Student: How does a nanobody grip a helical surface where small hydrophobic side chains and aromatic rings lie right beside acidic groups? The target is a bacterial DUF1858 domain-containing protein.

Target sequence: MTSSGTVVHLQSKAMDRTGITREQLETMRIKDLLDAFPETAAVLYNHFGASCFGCPAVQKERLETGVLVHQADADHFYRDVMEEIQSVRTEKLD

Starting nanobody: DVQLQASGGGSVQAGGSLRLSCVASQNLSSFIGMGWYRQVPGSQRERVALIFLENIDYAGSVEGRFTISRDNAKNSIYLQMNNLKPEDSAVYYCRAYLNRGYWGQGTQVTVSS

Predicted complex (target, then binder):
Amino acid sequence: MTSSGTVVHLQSKAMDRTGITREQLETMRIKDLLDAFPETAAVLYNHFGASCFGCPAVQKERLETGVLVHQADADHFYRDVMEEIQSVRTEKLD
Amino acid sequence: DVQLQASGGGSVQAGGSLRLSCVASQNLSSFIGMGWYRQVPGSQRERVALIFLENIDYAGSVEGRFTISRDNAKNSIYLQMNNLKPEDSAVYYCRAYLNRGYWGQGTQVTVSS
């Protein structure tokens, strides 16, 4: 059993460092996302428009509800959010 | 495609100042967001300052000492860094968001005590 310490994590690869999952994002509120990952503000604006920044009630809605209400493309939205978080928080840039 | 070129890094003693510049290949007025990040080897990149629409957000560790600004006529964003501390030593990167995020190449800042 070589490299057993590293292989032990085969099943539970949730969020190690910047690997937040779409499932985790779907349950977050807009406010929670902006508090934890302020870098995603531009992504939210691009997909949801300006309304999510001016109204406290809108900021309390869940991301999955925001996708529906703002008629965003869910696959592209979550991809863009995850990519922004990963790009900003990764230690590997050339 | 968008290209960002950062410059202005260097060595300075604690208490000194530096101004970083980042020039974009496209009109800055098109970008939704822009900002500066920094990274020490072996650590994750950390936010320094972001401009998003009319709002500016600073990391707590630099608030009051650093000022981000932009000059649309020169397609540039700037980071004025005052009262520099050794812990500000890092590679600084500019980032801009249009329809996706773009990174500039890093510029090294070294603050000696």

Tutor: It has to cover the greasy parts while giving the polar groups partners. Every structure and outcome here is a computed prediction, untested in the laboratory. Numbering runs sequentially along each chain, with no antibody scheme.

At the start, the binder's I32 in CDR1 and F52 and L53 in CDR2 cover a target patch formed by A41, A42, Y45, N46 and F53. In CDR3, R95 and Y97 reach the target's E84, while framework residues Y37, Q44, R45 and W103 meet the target's S87 to R89.

Student: What does R95H do in CDR3?

Tutor: It is expected to help greatly, and this mutant becomes the current lead. Arginine forms a salt bridge with target E84 and a hydrogen bond to S87, whereas histidine just hydrogen-bonds to E84. The compact ring may fit more comfortably, though the contacts alone don't explain so large a gain.

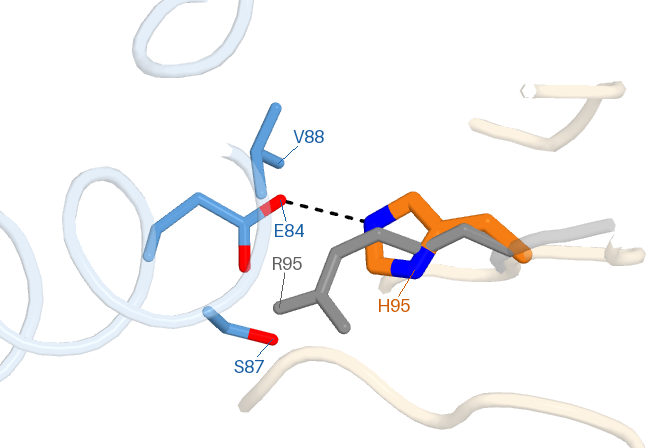
R95H beside target E84, S87 and V88, with the old side chain gray, the new one orange and target residues blue. Throughout, dashed lines are the polar contacts of just the one model drawn; some don't hold up in repeat predictions, and the text doesn't count them.

Student: Building on H95, what about L53Y+D57N in CDR2?

Tutor: That pair is expected to hurt, so it is dropped. Tyrosine keeps leucine's contact with target Y45 and adds A50, while binder position 57 has no lasting contact either way. The extra packing doesn't account for the loss, and neither change can be singled out.

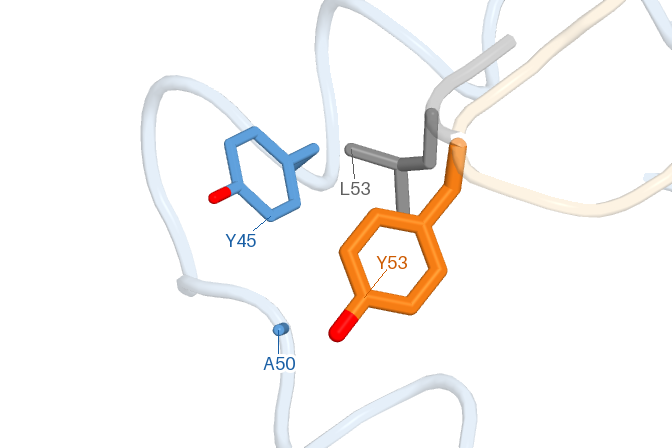
L53Y with target Y45 and A50.

Student: And F52N+Y97T?

Tutor: Expect it to hurt badly. In the current lead, F52 rests against target A41, A42, Y45 and F53, and Y97 against target A42, V43 and E84. With both rings replaced by small polar groups, no reliable binding arrangement emerges, probably because too much packing surface disappears.

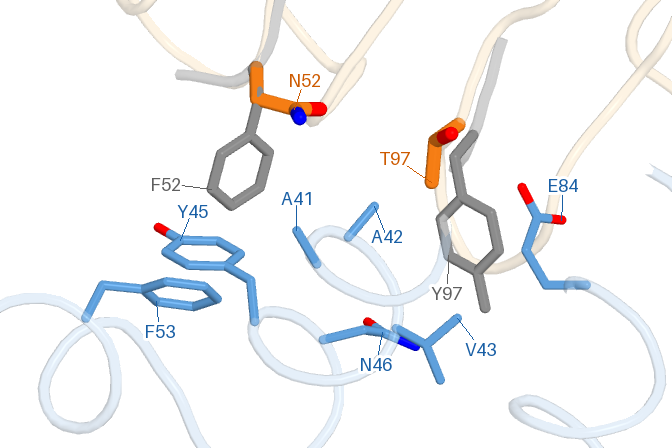
F52N+Y97T laid onto the earlier pose, near target A42, Y45, F53 and E84.

Student: How does L53I+Y97G fare?

Tutor: It is expected to hurt severely, and the nanobody cannot be placed with confidence. Isoleucine reshapes the side chain touching target Y45, while glycine removes the ring lying over target A42 and V43. The missing ring seems the likelier cause, but the changes come together.

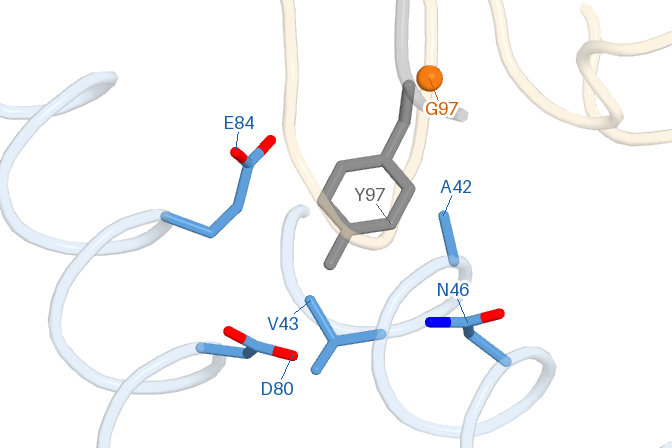
Y97G laid onto the earlier pose, near target A42, V43 and E84.

Student: What about L98I+G101S in CDR3?

Tutor: This mutant is expected to hurt. Either side chain at binder position 98 only grazes target N46. Serine turns glycine's faint contact with target E84 into a hydrogen bond, so the contacts leave the loss unexplained. A new hydrogen bond need not repay the cost of displacing water.

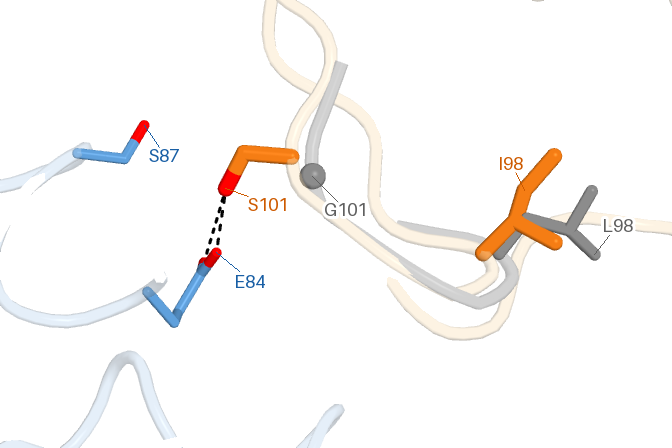
L98I+G101S with target E84 and S87.

Student: What happens with Y97R alone?

Tutor: It is expected to hurt a great deal. Arginine might look like a natural partner for target E84, yet the complex has no dependable pose. Tyrosine also covers target A42 and V43, and a flexible, charged chain is probably a poor substitute for its flat ring.

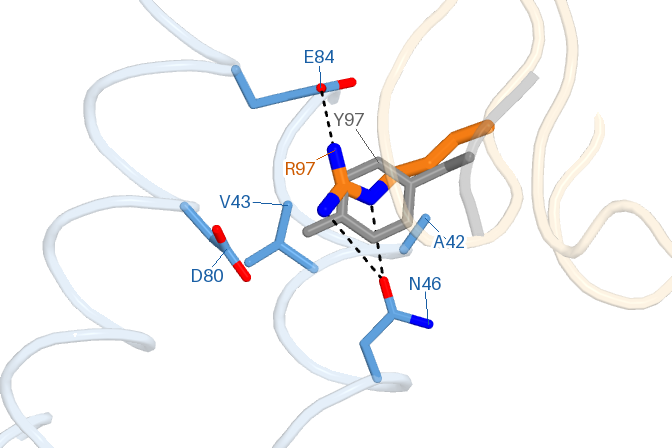
Y97R among target A42, V43, N46, D80 and E84.

Student: And L53Q+G101H?

Tutor: Together they are expected to hurt badly, leaving the binding geometry uncertain. Glutamine puts a polar group where leucine meets target Y45, and histidine adds bulk where glycine skims target E84. Crowding or a strained CDR3 is plausible, although this pair cannot establish either.

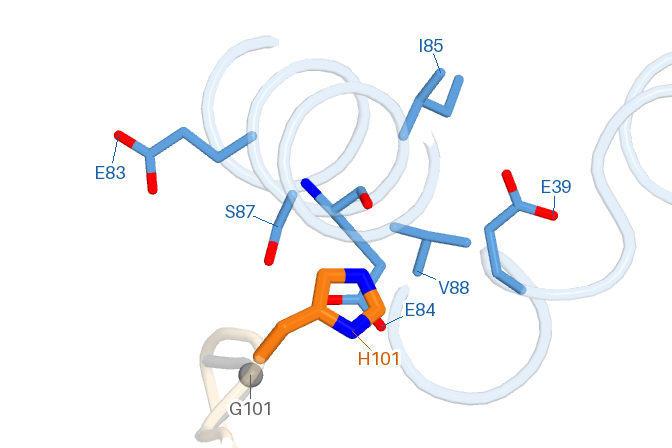
G101H laid onto the earlier pose, near target E84, S87 and V88.

Student: What comes of F31L+H95R?

Tutor: It is expected to hurt greatly, and no trustworthy pose remains. The binder's F31, in CDR1, has no regular target contact, while H95 hydrogen-bonds to target E84. Restoring arginine undoes the earlier gain, which may be explanation enough, though F31 could also support its own loop.

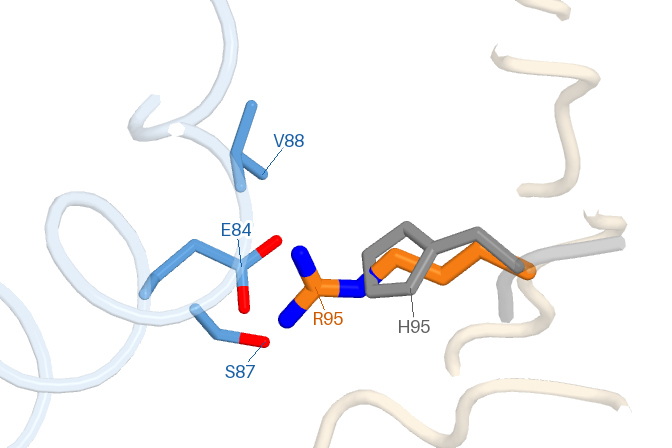
H95R laid onto the earlier pose, near target E84, S87 and V88.

Student: How about F52W in CDR2?

Tutor: The change is expected to hurt. Tryptophan keeps phenylalanine's contacts with target A41 and F53 but loses A42 and Y45. The larger ring apparently cannot settle against the helix in the same way.

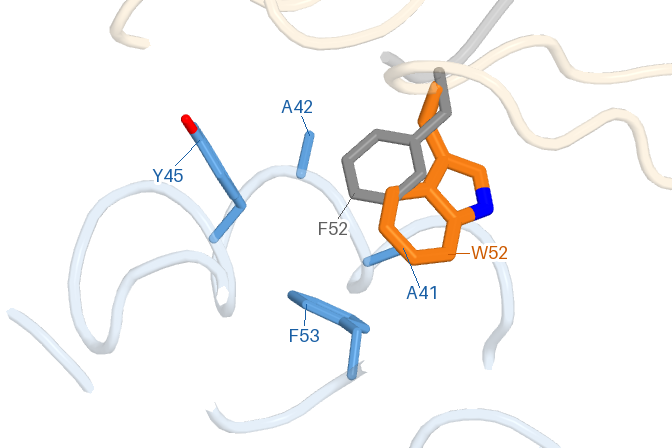
F52W with target A41, A42, Y45 and F53.

Student: What does D57N+L98K do?

Tutor: It is expected to help, and both changes join H95 in the current lead. Binder position 57 still has no persistent contact, and lysine, like leucine, merely brushes target N46. Contacts therefore don't explain the gain. Both changes make the binder more positive, which might suit a site bearing E39, D80 and E84.

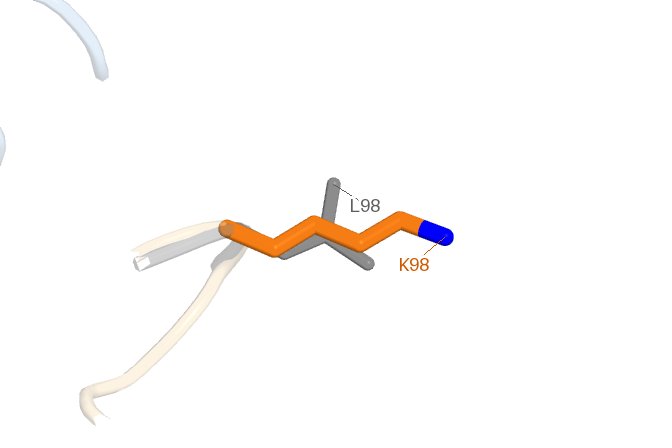
L98K, with no target residue close enough to be drawn.

Student: From that lead, what about I32Y+G101R?

Tutor: Expect this one to hurt severely, with no clear placement on the target. I32 normally nestles against target A42, Y45 and N46, and G101 lies at the edge of target E84. Both replacements are larger and more polar, so either could disturb the fit.

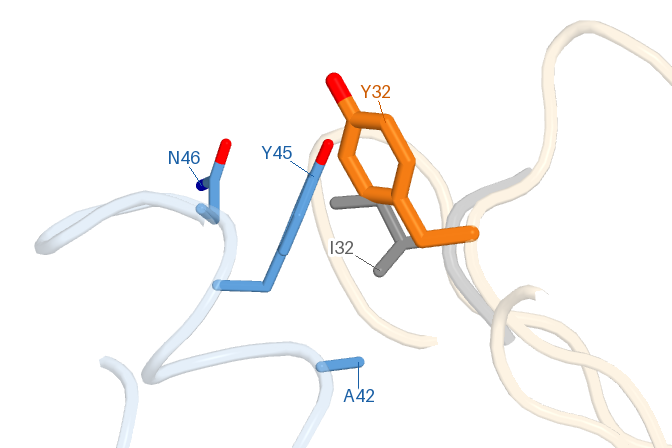
I32Y laid onto the earlier pose, near target A42, Y45 and N46.

Student: And F52W on this background?

Tutor: Again it is expected to hurt. Tryptophan holds target A41 and F53 while giving up A42 and Y45. The binder's R47 and L50 now reach target P38, suggesting a shifted fit, but that does not compensate.

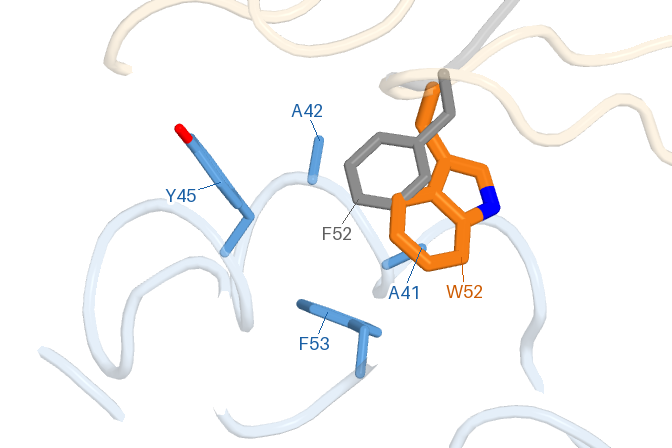
F52W beside target A41, A42, Y45 and F53.

Student: How does Y97I+G101R turn out?

Tutor: It is expected to hurt heavily, and its pose is unresolved. Isoleucine stays hydrophobic but lacks the ring that spans target A42, V43 and E84, while arginine adds a long side chain where there was none. Both mutants containing G101R fare badly, but neither isolates it.

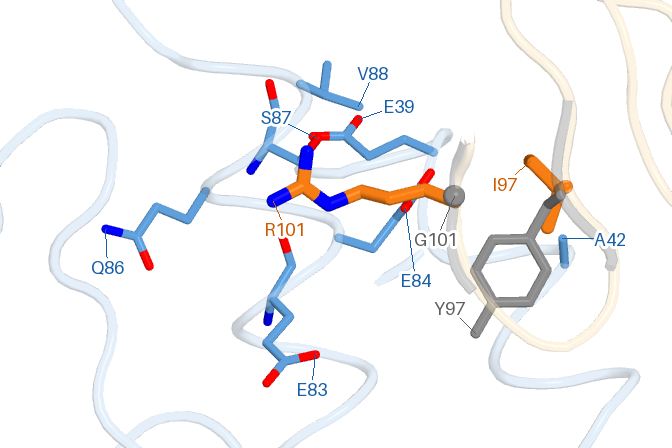
Y97I+G101R laid onto the earlier pose, near target A42, E84, S87 and V88.

Student: What about Y97R in the current lead?

Tutor: Here too it is expected to hurt greatly. This time arginine is modelled against target A42 and V43, with a hydrogen bond to N46 and a salt bridge to E84. The binder's K98 backbone also bonds to target N46, and its L50 meets target P38. However, binder I32 loses target N46, and binder W103 loses target V88. The added polar bonds seem unable to replace the fit that tyrosine provides.

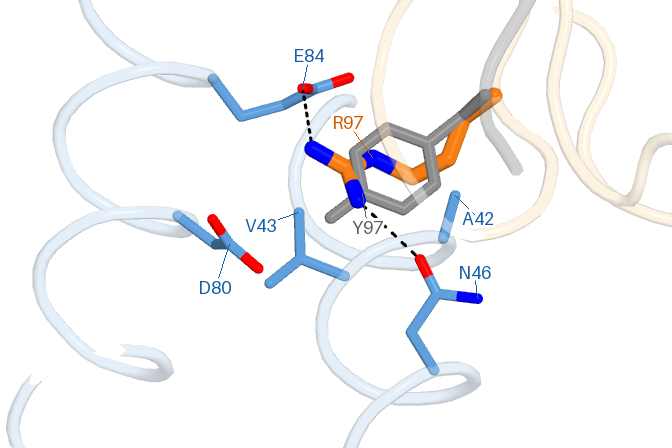
Y97R with target A42, V43, N46 and E84.

Student: And H95R by itself?

Tutor: That reversal is expected to hurt. Arginine trades histidine's hydrogen bond for a salt bridge with target E84 and leans on V88. Binder Q44 and R47 also gain contacts with target E91 and P38, respectively. These additions don't explain the loss; perhaps confining and desolvating arginine costs more than it returns.

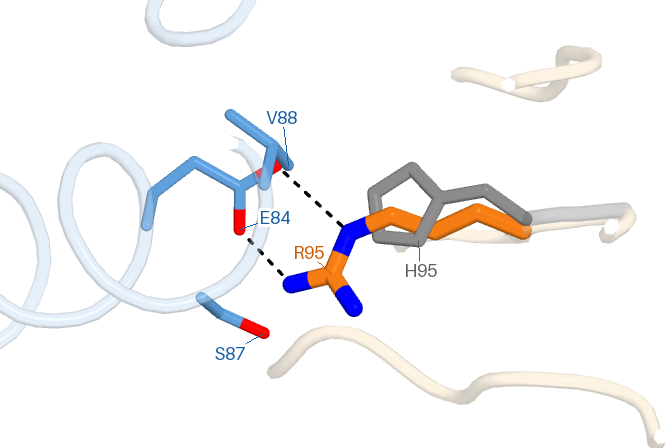
H95R with target E84, S87 and V88.

Student: What does I32L+Y97H give?

Tutor: A mutant expected to hurt badly. Leucine retains target A42 and Y45 but loses N46. Histidine retains target A42 and E84, hydrogen-bonding to the latter, but loses V43. Although the binder's backbone adds bonds from K98 to target N46 and from G101 to target E84, lost packing again appears to matter more.

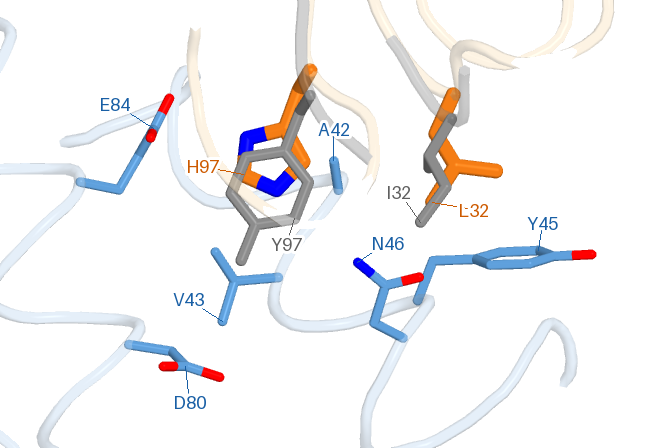
I32L+Y97H with target A42, V43, Y45, N46 and E84.

Student: How about L53Q alone?

Tutor: It is expected to make little difference, so the current lead stays. Glutamine lies against target Y45 as leucine does, suggesting that this contact tolerates polarity. That points toward G101H as the trouble in L53Q+G101H, although the background differs.

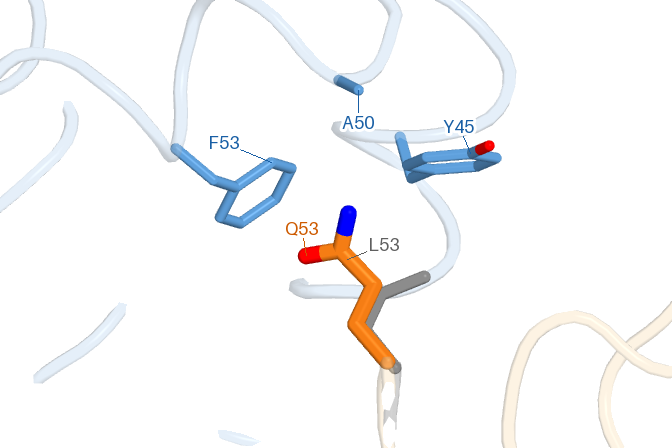
L53Q with target Y45, A50 and F53.

Student: What happens with I32F+L53Y?

Tutor: The pair is expected to help, and it is carried into the current lead. Phenylalanine keeps target A42, Y45 and N46, while tyrosine extends from target Y45 to A50 and F53. The binder's F52 lets go of target A42 and Y45, and its R47 and L50 pick up target P38. The rings seem to share out the patch differently. Since L53Y+D57N was unfavorable, the gain may depend on F32 or on the combination.

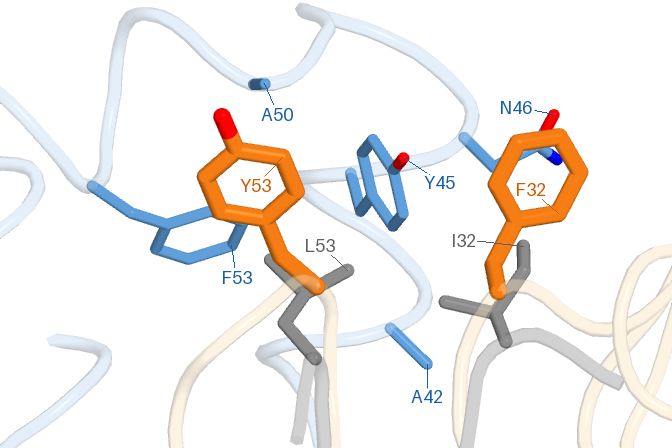
I32F+L53Y with target A42, Y45, N46, A50 and F53.

Student: And L50R in CDR2?

Tutor: It is expected to hurt severely and is not kept. Leucine sits against target P38, whereas the arginine mutant has no convincing pose. Despite the target's neighbouring E39, a long, charged side chain probably suits this nonpolar contact poorly.

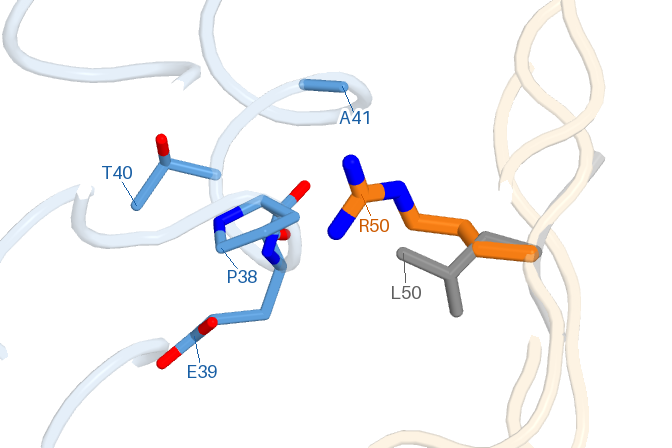
L50R laid onto the earlier pose, near target P38, E39, T40 and A41.

Student: Which design comes out best overall?

Tutor: The one carrying I32F+L53Y+D57N+R95H+L98K. Together these changes are expected to help greatly relative to the start, and the interface is predicted with confidence.

Final sequence: DVQLQASGGGSVQAGGSLRLSCVASQNLSSFFGMGWYRQVPGSQRERVALIFYENINYAGSVEGRFTISRDNAKNSIYLQMNNLKPEDSAVYYCHAYKNRGYWGQGTQVTVSS

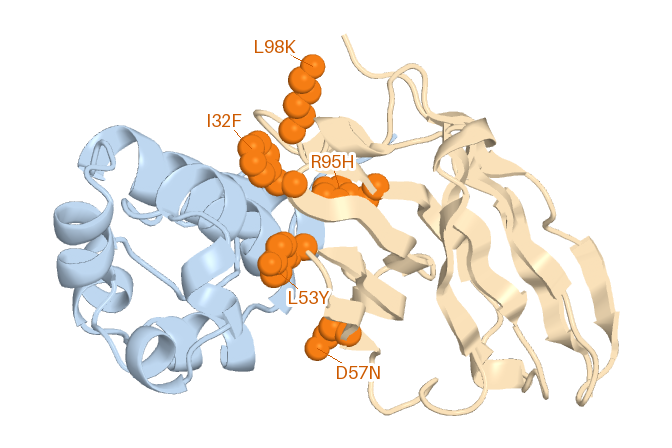
The whole final complex, with the target pale blue, the binder pale orange and side chains that differ from the start as orange spheres.

Student: So what does this target want from a binder?

Tutor: The predictions favor aromatic cover over the target's A41 to F53 patch, supplied by binder F32, F52, Y53 and Y97. Tyrosine at 97 has the strongest support, since every mutant replacing it fares far worse. Position 52 prefers phenylalanine to tryptophan, while F32 and Y53 are supported only as a pair.

Facing target E84, they favor a compact hydrogen-bonding histidine at binder position 95. Around this core, the binder's nonpolar L50 covers target P38, and its aromatic Y37 and W103 rest on target V88. Binder N57 and K98 are favored together, possibly for their effect on overall charge.

The predictions argue against arginine at binder positions 50, 95 and 97. They also suggest keeping G101, though it never changes alone. Above all, they discourage giving up well-fitted packing for an extra salt bridge or hydrogen bond.